The target is profilin from Entamoeba, a small actin-binding protein. The site we are looking at joins the end of a short helix near its N-terminus with several neighboring loops, and it offers exposed backbone alongside aromatic and charged side chains.

Here is the target sequence: MTWQEYVDVELIGSGYCKSAVIIGMDGTENAVSLHCHLEKNEIANLISLFGDSKKRQTGMKIKLKGTGCIIQYGGDRTITAMSEKEDEGFVIVKTKQVIIVATYGDYMKEEQCLLVVEKLADYLIQKGF

And here is our starting design, a helical minibinder of 63 residues: QPFDAAEFERALARFLELQDRVGKGGLPALSPEEKQEFIRLNYYLNEFKEDYDRWKAREEAAQ

The two are predicted to dock like this:
Amino acid sequence: MTWQEYVDVELIGSGYCKSAVIIGMDGTENAVSLHCHLEKNEIANLISLFGDSKKRQTGMKIKLKGTGCIIQYGGDRTITAMSEKEDEGFVIVKTKQVIIVATYGDYMKEEQCLLVVEKLADYLIQKGF
Amino acid sequence: QPFDAAEFERALARFLELQDRVGKGGLPALSPEEKQEFIRLNYYLNEFKEDYDRWKAREEAAQ
């Protein structure tokens, strides 16, 4: 399965992710859905957040998809955030080699989106990613 | 493709039906064709959600 198939089938196809992107630790977008392109500085910042727990505390601001967002939870491999307009949520999960970013909103709940992304992350880790 | 509120509402109803089946039985509850339809519906709804919201707002203001 290609990186793009993971995005299209496993994330978008679950019906609990509105958009998604899979990022390499070198800052490249390995695959992206419609409406989930991240700018290079946003990608670099995400990578840095996983390297420093002080940068991912609840309530801290980050920029995602050009939009200001507030961190809701900042764990060792999992970050969740909500846009300041509260119209789009973000689930961000790090594996060994990639960061999975998925969005949810409208007809989707954070817990369902998180479950889908965490399962993909576990699978990728098992495959050595 | 131009925005069409009736088409959007039909697409939303169908998406929610498929989503409910996936929530109860997982992705295997959908045929391969239904999975592709589900992906298309997901993208279609995201593309036109703002147009639909604006259309709904105009409808309510006209009452």
């Amino acid at each position: 399965m290609t990186w793009q198939e993971y995005v299209d089938v496993e994330l978008i196809g679950s019906g609990y992710c509105k958009s998604a992107v899979i990022i390499g630790m070198d800052g490249t977008e390995n695959a992206v859905s419609l409406h989930c392109h991240l700018e290079k500085n946003e990608i670099a910042n995400l990578i840095s957040l996983f390297g420093d727990s002080k940068k991912r505390q609840t309530g801290m601001k980050i920029k995602l998809k050009g939009t200001g967002c507030i961190i809701q939870y900042g764990g060792d491999r999992t970050i969740t955030a909500m846009s300041e307009k509260e119209d789009e949520g973000f689930v961000i999960v790090k594996t060994k080699q990639v960061i999975i970013v998925a969005t949810y909103g409208d007809y989707m709940k954070e817990e369902q989106c998180l479950l889908v992304v965490e399962k993909l992350a576990d699978y990728l880790i098992q495959k050595g990613f | 493709q131009p925005f069409d509120a009736a088409e959007f509402e039909r697409a939303l109803a169908r998406f929610l039906e498929l989503q409910d089946r996936v929530g109860k039985g997982g992705l295997p509850a959908l045929s391969p064709e239904e999975k592709q339809e589900f992906i298309r519906l997901n993208y279609y709804l995201n593309e036109f959600k703002e147009d639909y919201d604006r259309w709904k707002a105009r409808e309510e203001a006209a009452q």

Every structure and outcome here is predicted by a model, and none is measured.

At the start, the binder's first helix lays L12 and F15 against target Y107, while Q19 hydrogen-bonds to the target's backbone. From the second helix, N42 and N46 also bond to backbone, and K49 forms a salt bridge with target D106. All substitutions are in the binder, and each mutant is built on the running best and compared with it.

We begin with Q19I/L27F. Binder Q19 bonds to the backbone of target G15 and Y107 and rests on Y16, while L27, in the binder's loop, grazes target V9, G13 and S14. Predicted affinity decreases, and the binder cannot be placed reliably. Isoleucine cannot make glutamine's side-chain hydrogen bonds, a plausible cause, although either substitution could be responsible.

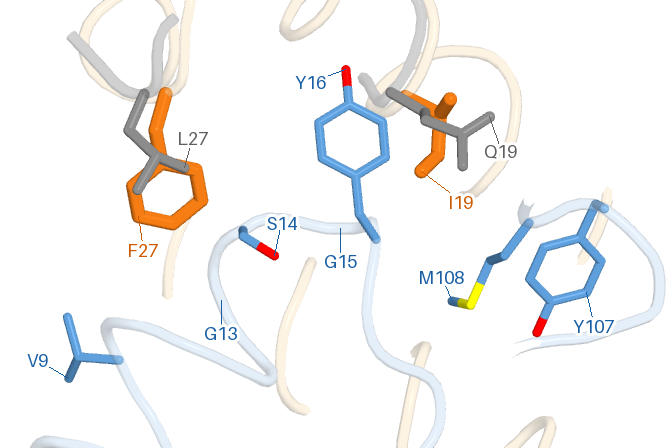
Q19I/L27F near target G13, S14, G15, Y16 and Y107, with old side chains gray, new ones orange and target residues blue. These views use one predicted model apiece and draw its polar contacts as dashes; the description keeps to bonds found in a majority of the models.

Next comes Y43R. The tyrosine hydrogen-bonds to target D8 and lies against I12, S33 and L34. This mutant is inferior by the score. It yields no dependable pose, so we can only suggest that a long, charged side chain suits this partly nonpolar patch poorly.

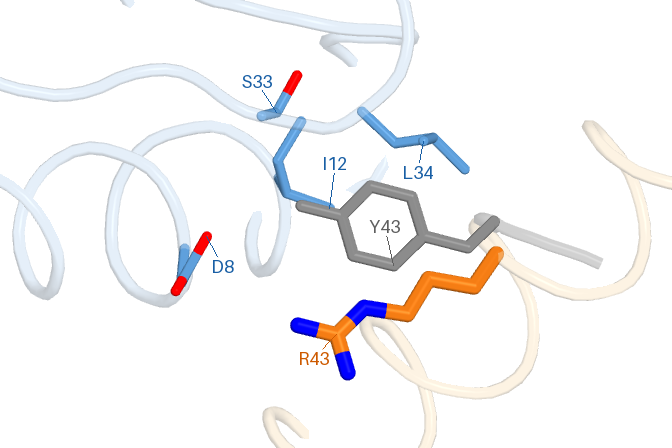
Y43R beside target D8, I12, S33 and L34.

L45F enlarges a leucine that touches target Y107. The substitution is computed to be favorable and enters the running best. Curiously, the phenylalanine has no lasting target contact. The pose shifts, bringing binder F15 onto target M108 and binder L27 onto target V116, while binder N42 loses its bonds to target I12 and C17. The benefit therefore seems indirect.

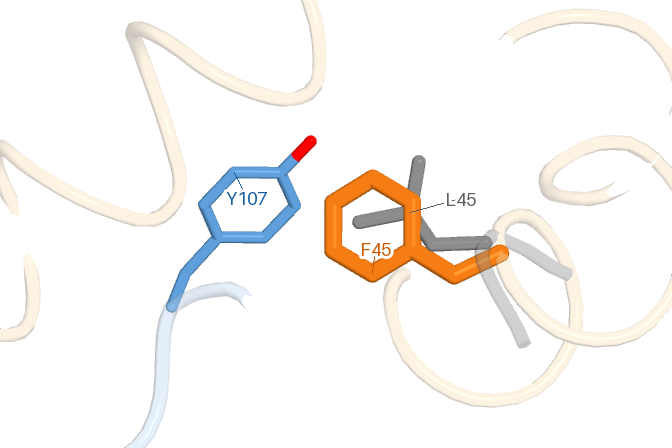
L45F with target Y107.

Now consider N42Y. In the current pose, the asparagine sits against target I12 and bonds to the backbone of K18. Predicted affinity decreases sharply, with no convincing placement of the binder. A short amide can bond to backbone at close quarters, where a tyrosine ring probably lacks room.

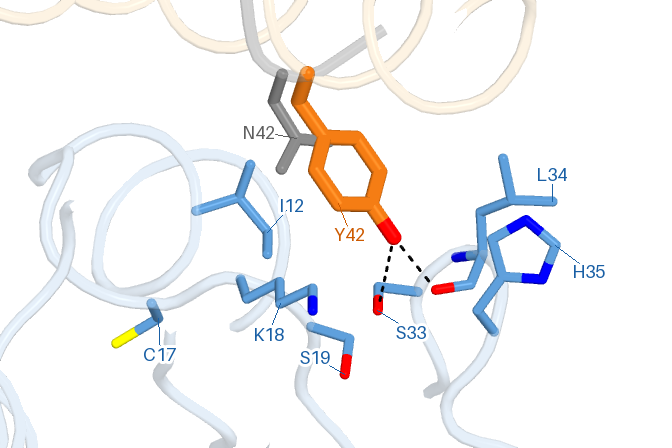
N42Y among target I12, C17, K18 and H35.

F38H replaces a ring that covers target G13, S14 and G15, at the end of the target helix. The mutant is far superior by the score and becomes the running best. Histidine hydrogen-bonds to the backbone of target G13, binder N42 regains its bond to target I12, and binder V22 and L27 reach target S14 and E10, respectively. The end of a helix leaves carbonyls without their usual partners, which may explain why a hydrogen-bond donor helps.

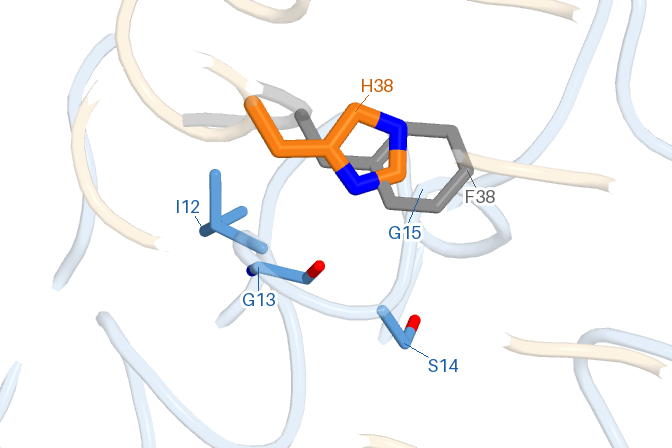
F38H next to target I12, G13, S14 and G15.

In Y43A/K56R, the tyrosine lies on target I12, S33 and L34, whereas the lysine has no regular partner on the target. The pair is computed to be strongly unfavorable. Neither new residue keeps a target contact, and binder N42 and N46 lose backbone bonds. Removing the ring may loosen this stretch, but its effect is not separated from that of K56R.

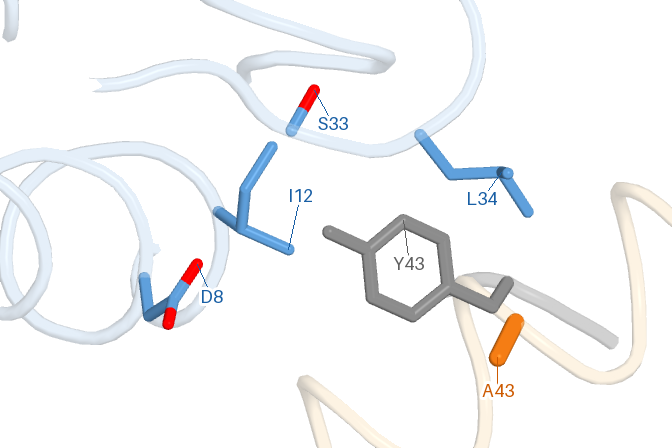
Y43A with target D8, I12, S33 and L34.

F8Y adds a hydroxyl to a ring that only brushes target Y107. Here predicted affinity decreases. The new tyrosine does hydrogen-bond to target Y107, but binder N42 loses its bond to the backbone of target I12. A bond gained at the edge may not repay one lost at the center.

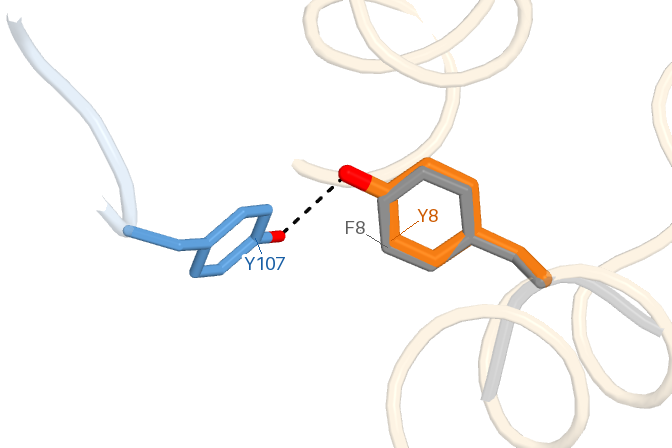
F8Y alongside target Y107.

With Q19R we return to the glutamine that bonds to the backbone of target G15 and Y107 and contacts Y16. By the score, this mutant is far inferior. Arginine still bonds to G15 and Y107, but the bond from the binder's backbone to target Y16 disappears, and binder I39 leaves target G13. Perhaps the longer, charged side chain fits awkwardly, though the contacts hardly explain so large a loss.

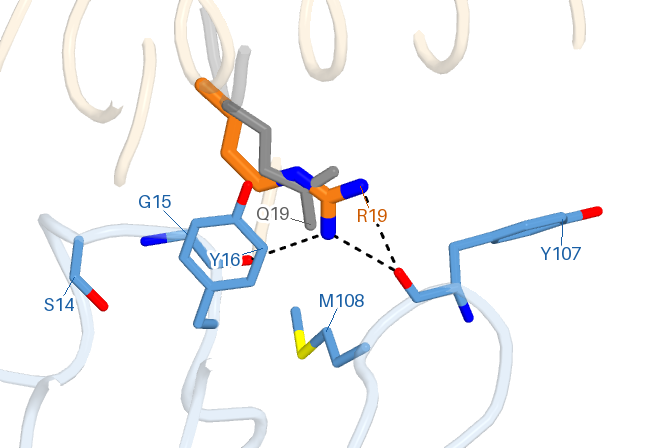
Q19R near target G15, Y16 and Y107.

L12V shortens a side chain resting on target Y107. Predicted affinity is essentially unchanged, and we keep the leucine. Valine reaches the same ring, so either aliphatic residue appears adequate.

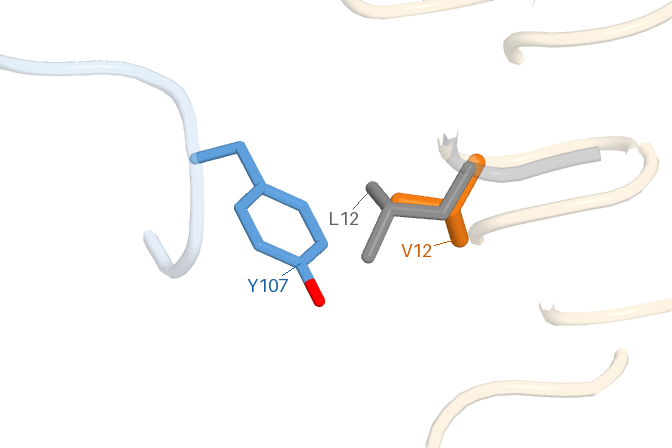
L12V and target Y107.

N42G/Y43M alters two neighbors. The asparagine bonds to the backbone of target I12 and C17, and the tyrosine covers target I12, S33 and L34. The combination is computed to be highly unfavorable, and its pose is uncertain. Glycine removes the amide and tends to destabilize helices, which could account for this, although methionine may contribute.

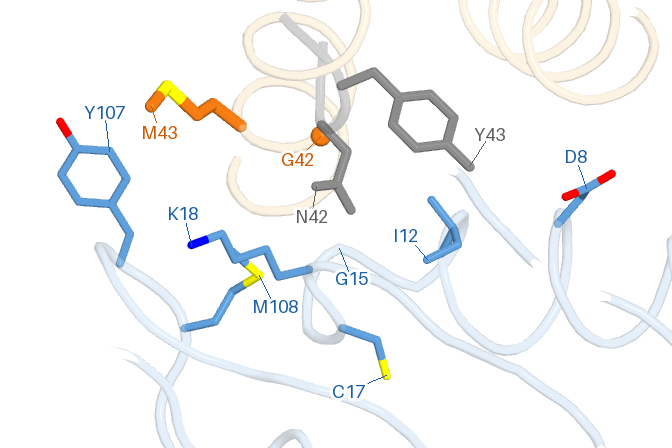
N42G/Y43M near target D8, I12, C17 and K18.

H38Q/Y43A exchanges the histidine bonded to target G13 and trims the tyrosine from target I12, S33 and L34. Predicted affinity increases, and both substitutions join the running best. Glutamine fits against target G13 and G15, while alanine makes no stable contact. Binder N42 moves its backbone bonding to target K18, and binder V22 meets target Y16. A flexible amide may follow this glycine-rich surface better than a ring, but this mutant alone cannot assign the credit.

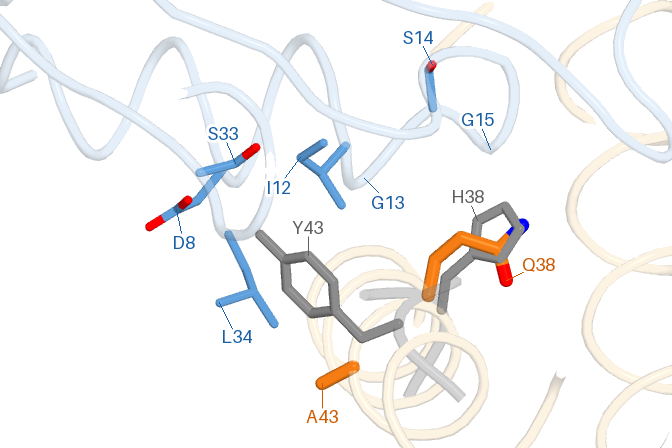
H38Q/Y43A with target I12, G13, G15, S33 and L34.

We turn to F15H/N42E. The phenylalanine lies over target G15, and the asparagine touches target I12 while bonding to the backbone of K18. The result is much inferior by the score, and no trustworthy pose emerges. Glutamate would bring negative charge near backbone carbonyls, and histidine would make a nonpolar contact more polar. Either could be costly.

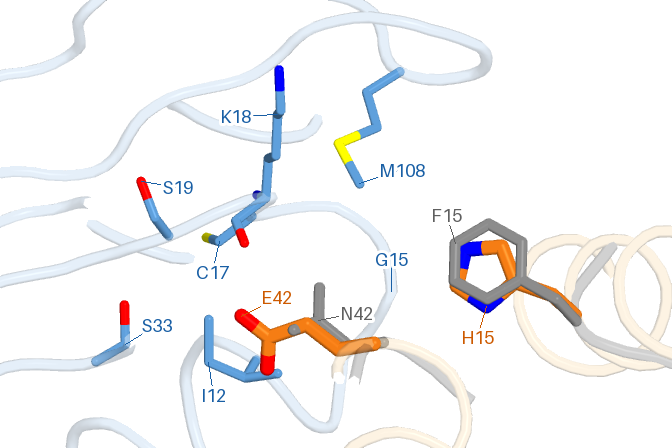
F15H/N42E laid onto the earlier design's pose, near target I12, G15, C17 and K18.

Q38H/F45L restores two earlier residues. The glutamine contacts target G13 and G15, and the phenylalanine has no persistent target partner. This pair is computed to be unfavorable. Histidine again bonds to target G13 and leucine makes no firm contact, while binder V22 leaves target Y16 and binder N46 trades target H35 for K18. Recovering that hydrogen bond is apparently not enough.

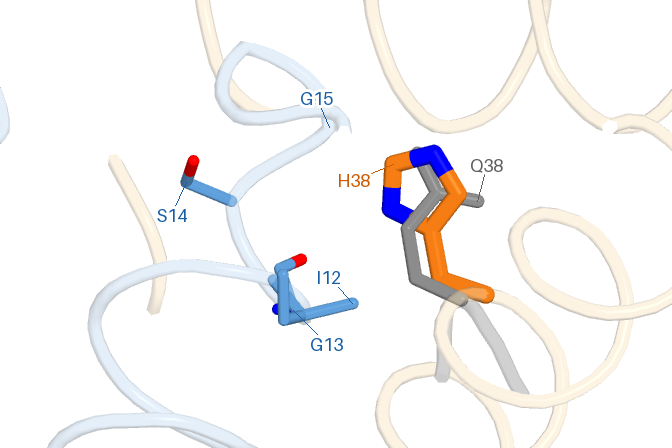
Q38H beside target I12, G13, S14 and G15.

L12V/Q38D changes the leucine on target Y107 and the glutamine on target G13 and G15. Predicted affinity decreases steeply, and the model cannot settle on a pose. Since L12V alone is neutral in an earlier design, suspicion falls on aspartate. The carbonyls at a helix's C-terminal end carry partial negative charge and would be expected to repel it.

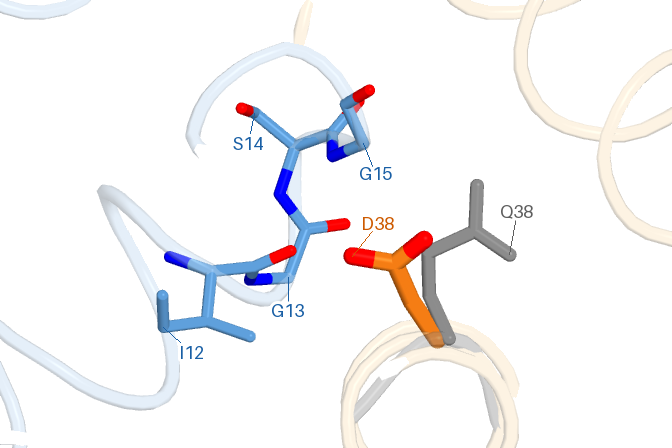
Q38D superimposed on the earlier design's pose, with target G13, S14 and G15.

What about Q38H alone, replacing the glutamine that lies on target G13 and G15? It is far inferior by the score. Histidine touches both glycines and bonds to the backbone of G13, so the contacts do not explain the loss. Notice that histidine improves on phenylalanine in a binder carrying Y43, yet fares poorly in each mutant carrying A43. Its value may depend on its neighbors.

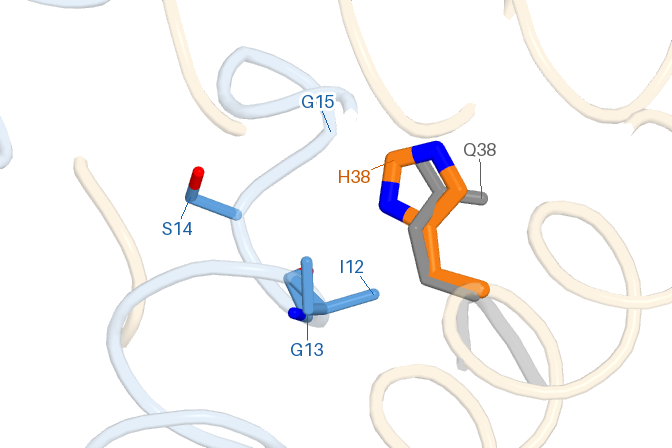
Q38H with target I12, G13, S14 and G15.

A43Y puts the ring back where alanine has no sustained target contact. The substitution is computed to be about neutral, so alanine stays. Tyrosine merely skims target D8, and binder I39 gains contact with target I12. With Q38 present the ring seems dispensable, which points to glutamine as the source of the gain in H38Q/Y43A.

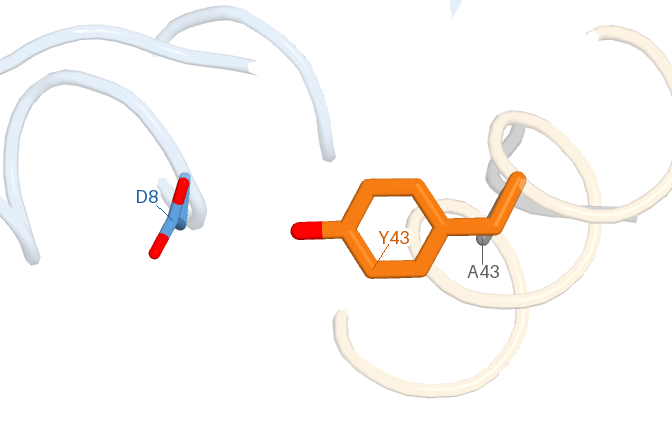
A43Y near target D8.

K35Q/Q38A replaces a lysine lying against target V9 and the glutamine on target G13 and G15. We see a large decrease in predicted affinity, with no reliable binding geometry. Alanine may be too short to cover the glycines, though losing the lysine could matter too.

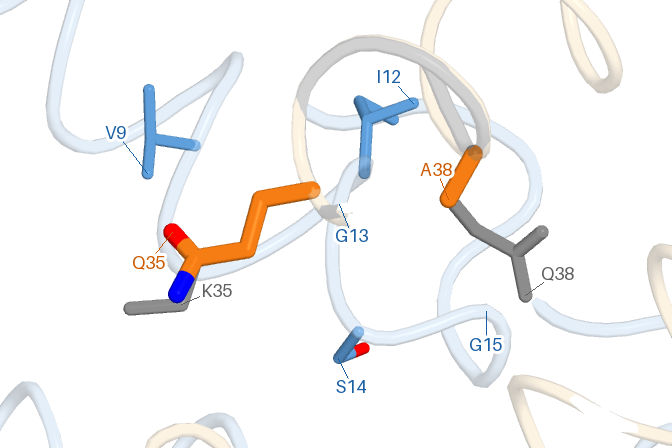
K35Q/Q38A overlaid on the earlier design's pose, with target V9, G13 and G15.

In F45L/N46L, the phenylalanine has no consistent target contact, and the asparagine touches target L34 and H35. This mutant is superior by the score and becomes the running best. Binder L45 still has no steady partner, while L46 nestles against target K18 and H35. Leucine plausibly suits the lysine's hydrocarbon stem and the histidine ring. F45L may also contribute, since it appears to soften the penalty of Q38H.

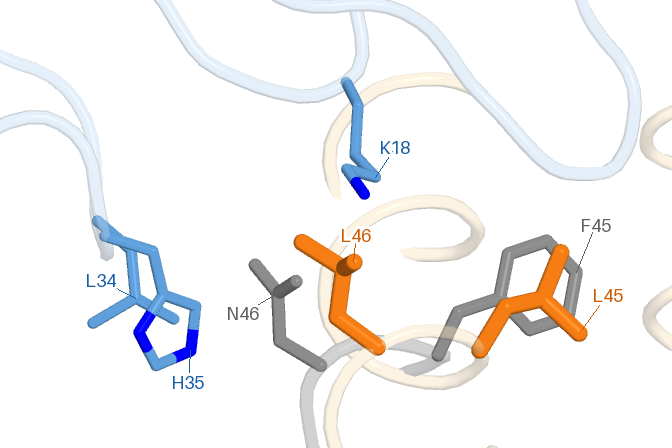
F45L/N46L beside target K18, L34 and H35.

Now take Q19E/K35R. The glutamine bonds to the backbone of target G15 and Y107, and the lysine makes only glancing contact with target V9 and G13. The pair is computed to be very unfavorable. The binder adopts a different pose, in which E19 bonds to the backbone of target G13 and touches target I12 and the like-charged D8. Charged glutamate cannot donate hydrogen bonds as glutamine does, which probably undoes the original anchoring, though K35R is not tested alone.

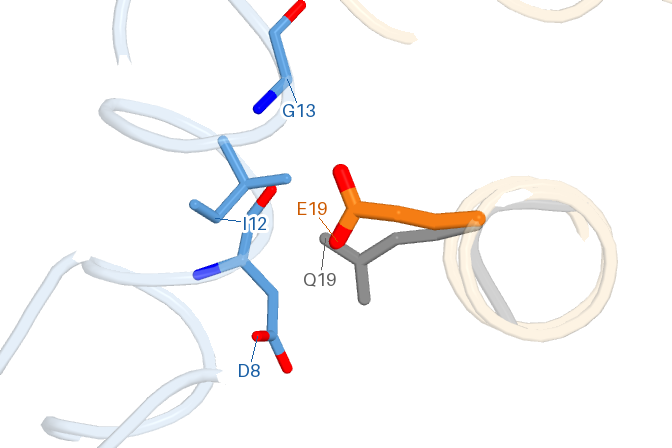
Q19E with the old binder laid onto the new pose, near target D8, I12 and G13.

The best design overall is thus the one produced by F45L/N46L. It differs from the start by F38Q/Y43A/N46L, is far superior to it by the score, and has a confidently predicted interface.

Its sequence is: QPFDAAEFERALARFLELQDRVGKGGLPALSPEEKQEQIRLNAYLLEFKEDYDRWKAREEAAQ

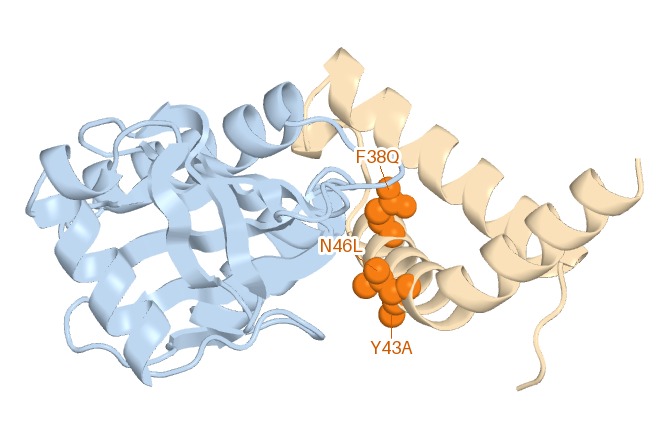
The whole final complex, with the target pale blue, the binder pale orange and side chains that differ from the start as orange spheres.

So what does this target want from a binder? The predictions favor neutral amides facing its exposed backbone. Binder Q19 bonds to target G15 and Y107, binder N42 bonds to target K18, and binder Q38 covers target G13 and G15.

Around these, the favored design places nonpolar side chains: L12 and F15 on target Y107, V22 on target Y16, L27 and I39 along the target helix, and L46 against target K18 and H35. Binder K49 supplies a positive charge opposite target D106, although no mutant tests it. Binder position 12 tolerates valine, position 43 accepts alanine or tyrosine when Q38 is present, and the preference at 45 seems to depend on context.

The predictions argue against acidic residues at binder positions 19, 38 and 42, and against trimming 38 or 42 to a tiny residue, though that evidence comes from paired substitutions. They also disfavor arginine at 19 or 43 and tyrosine at 8 or 42. And they do not reliably reward an extra hydrogen bond, so judge each new contact by what happens to the rest of the interface.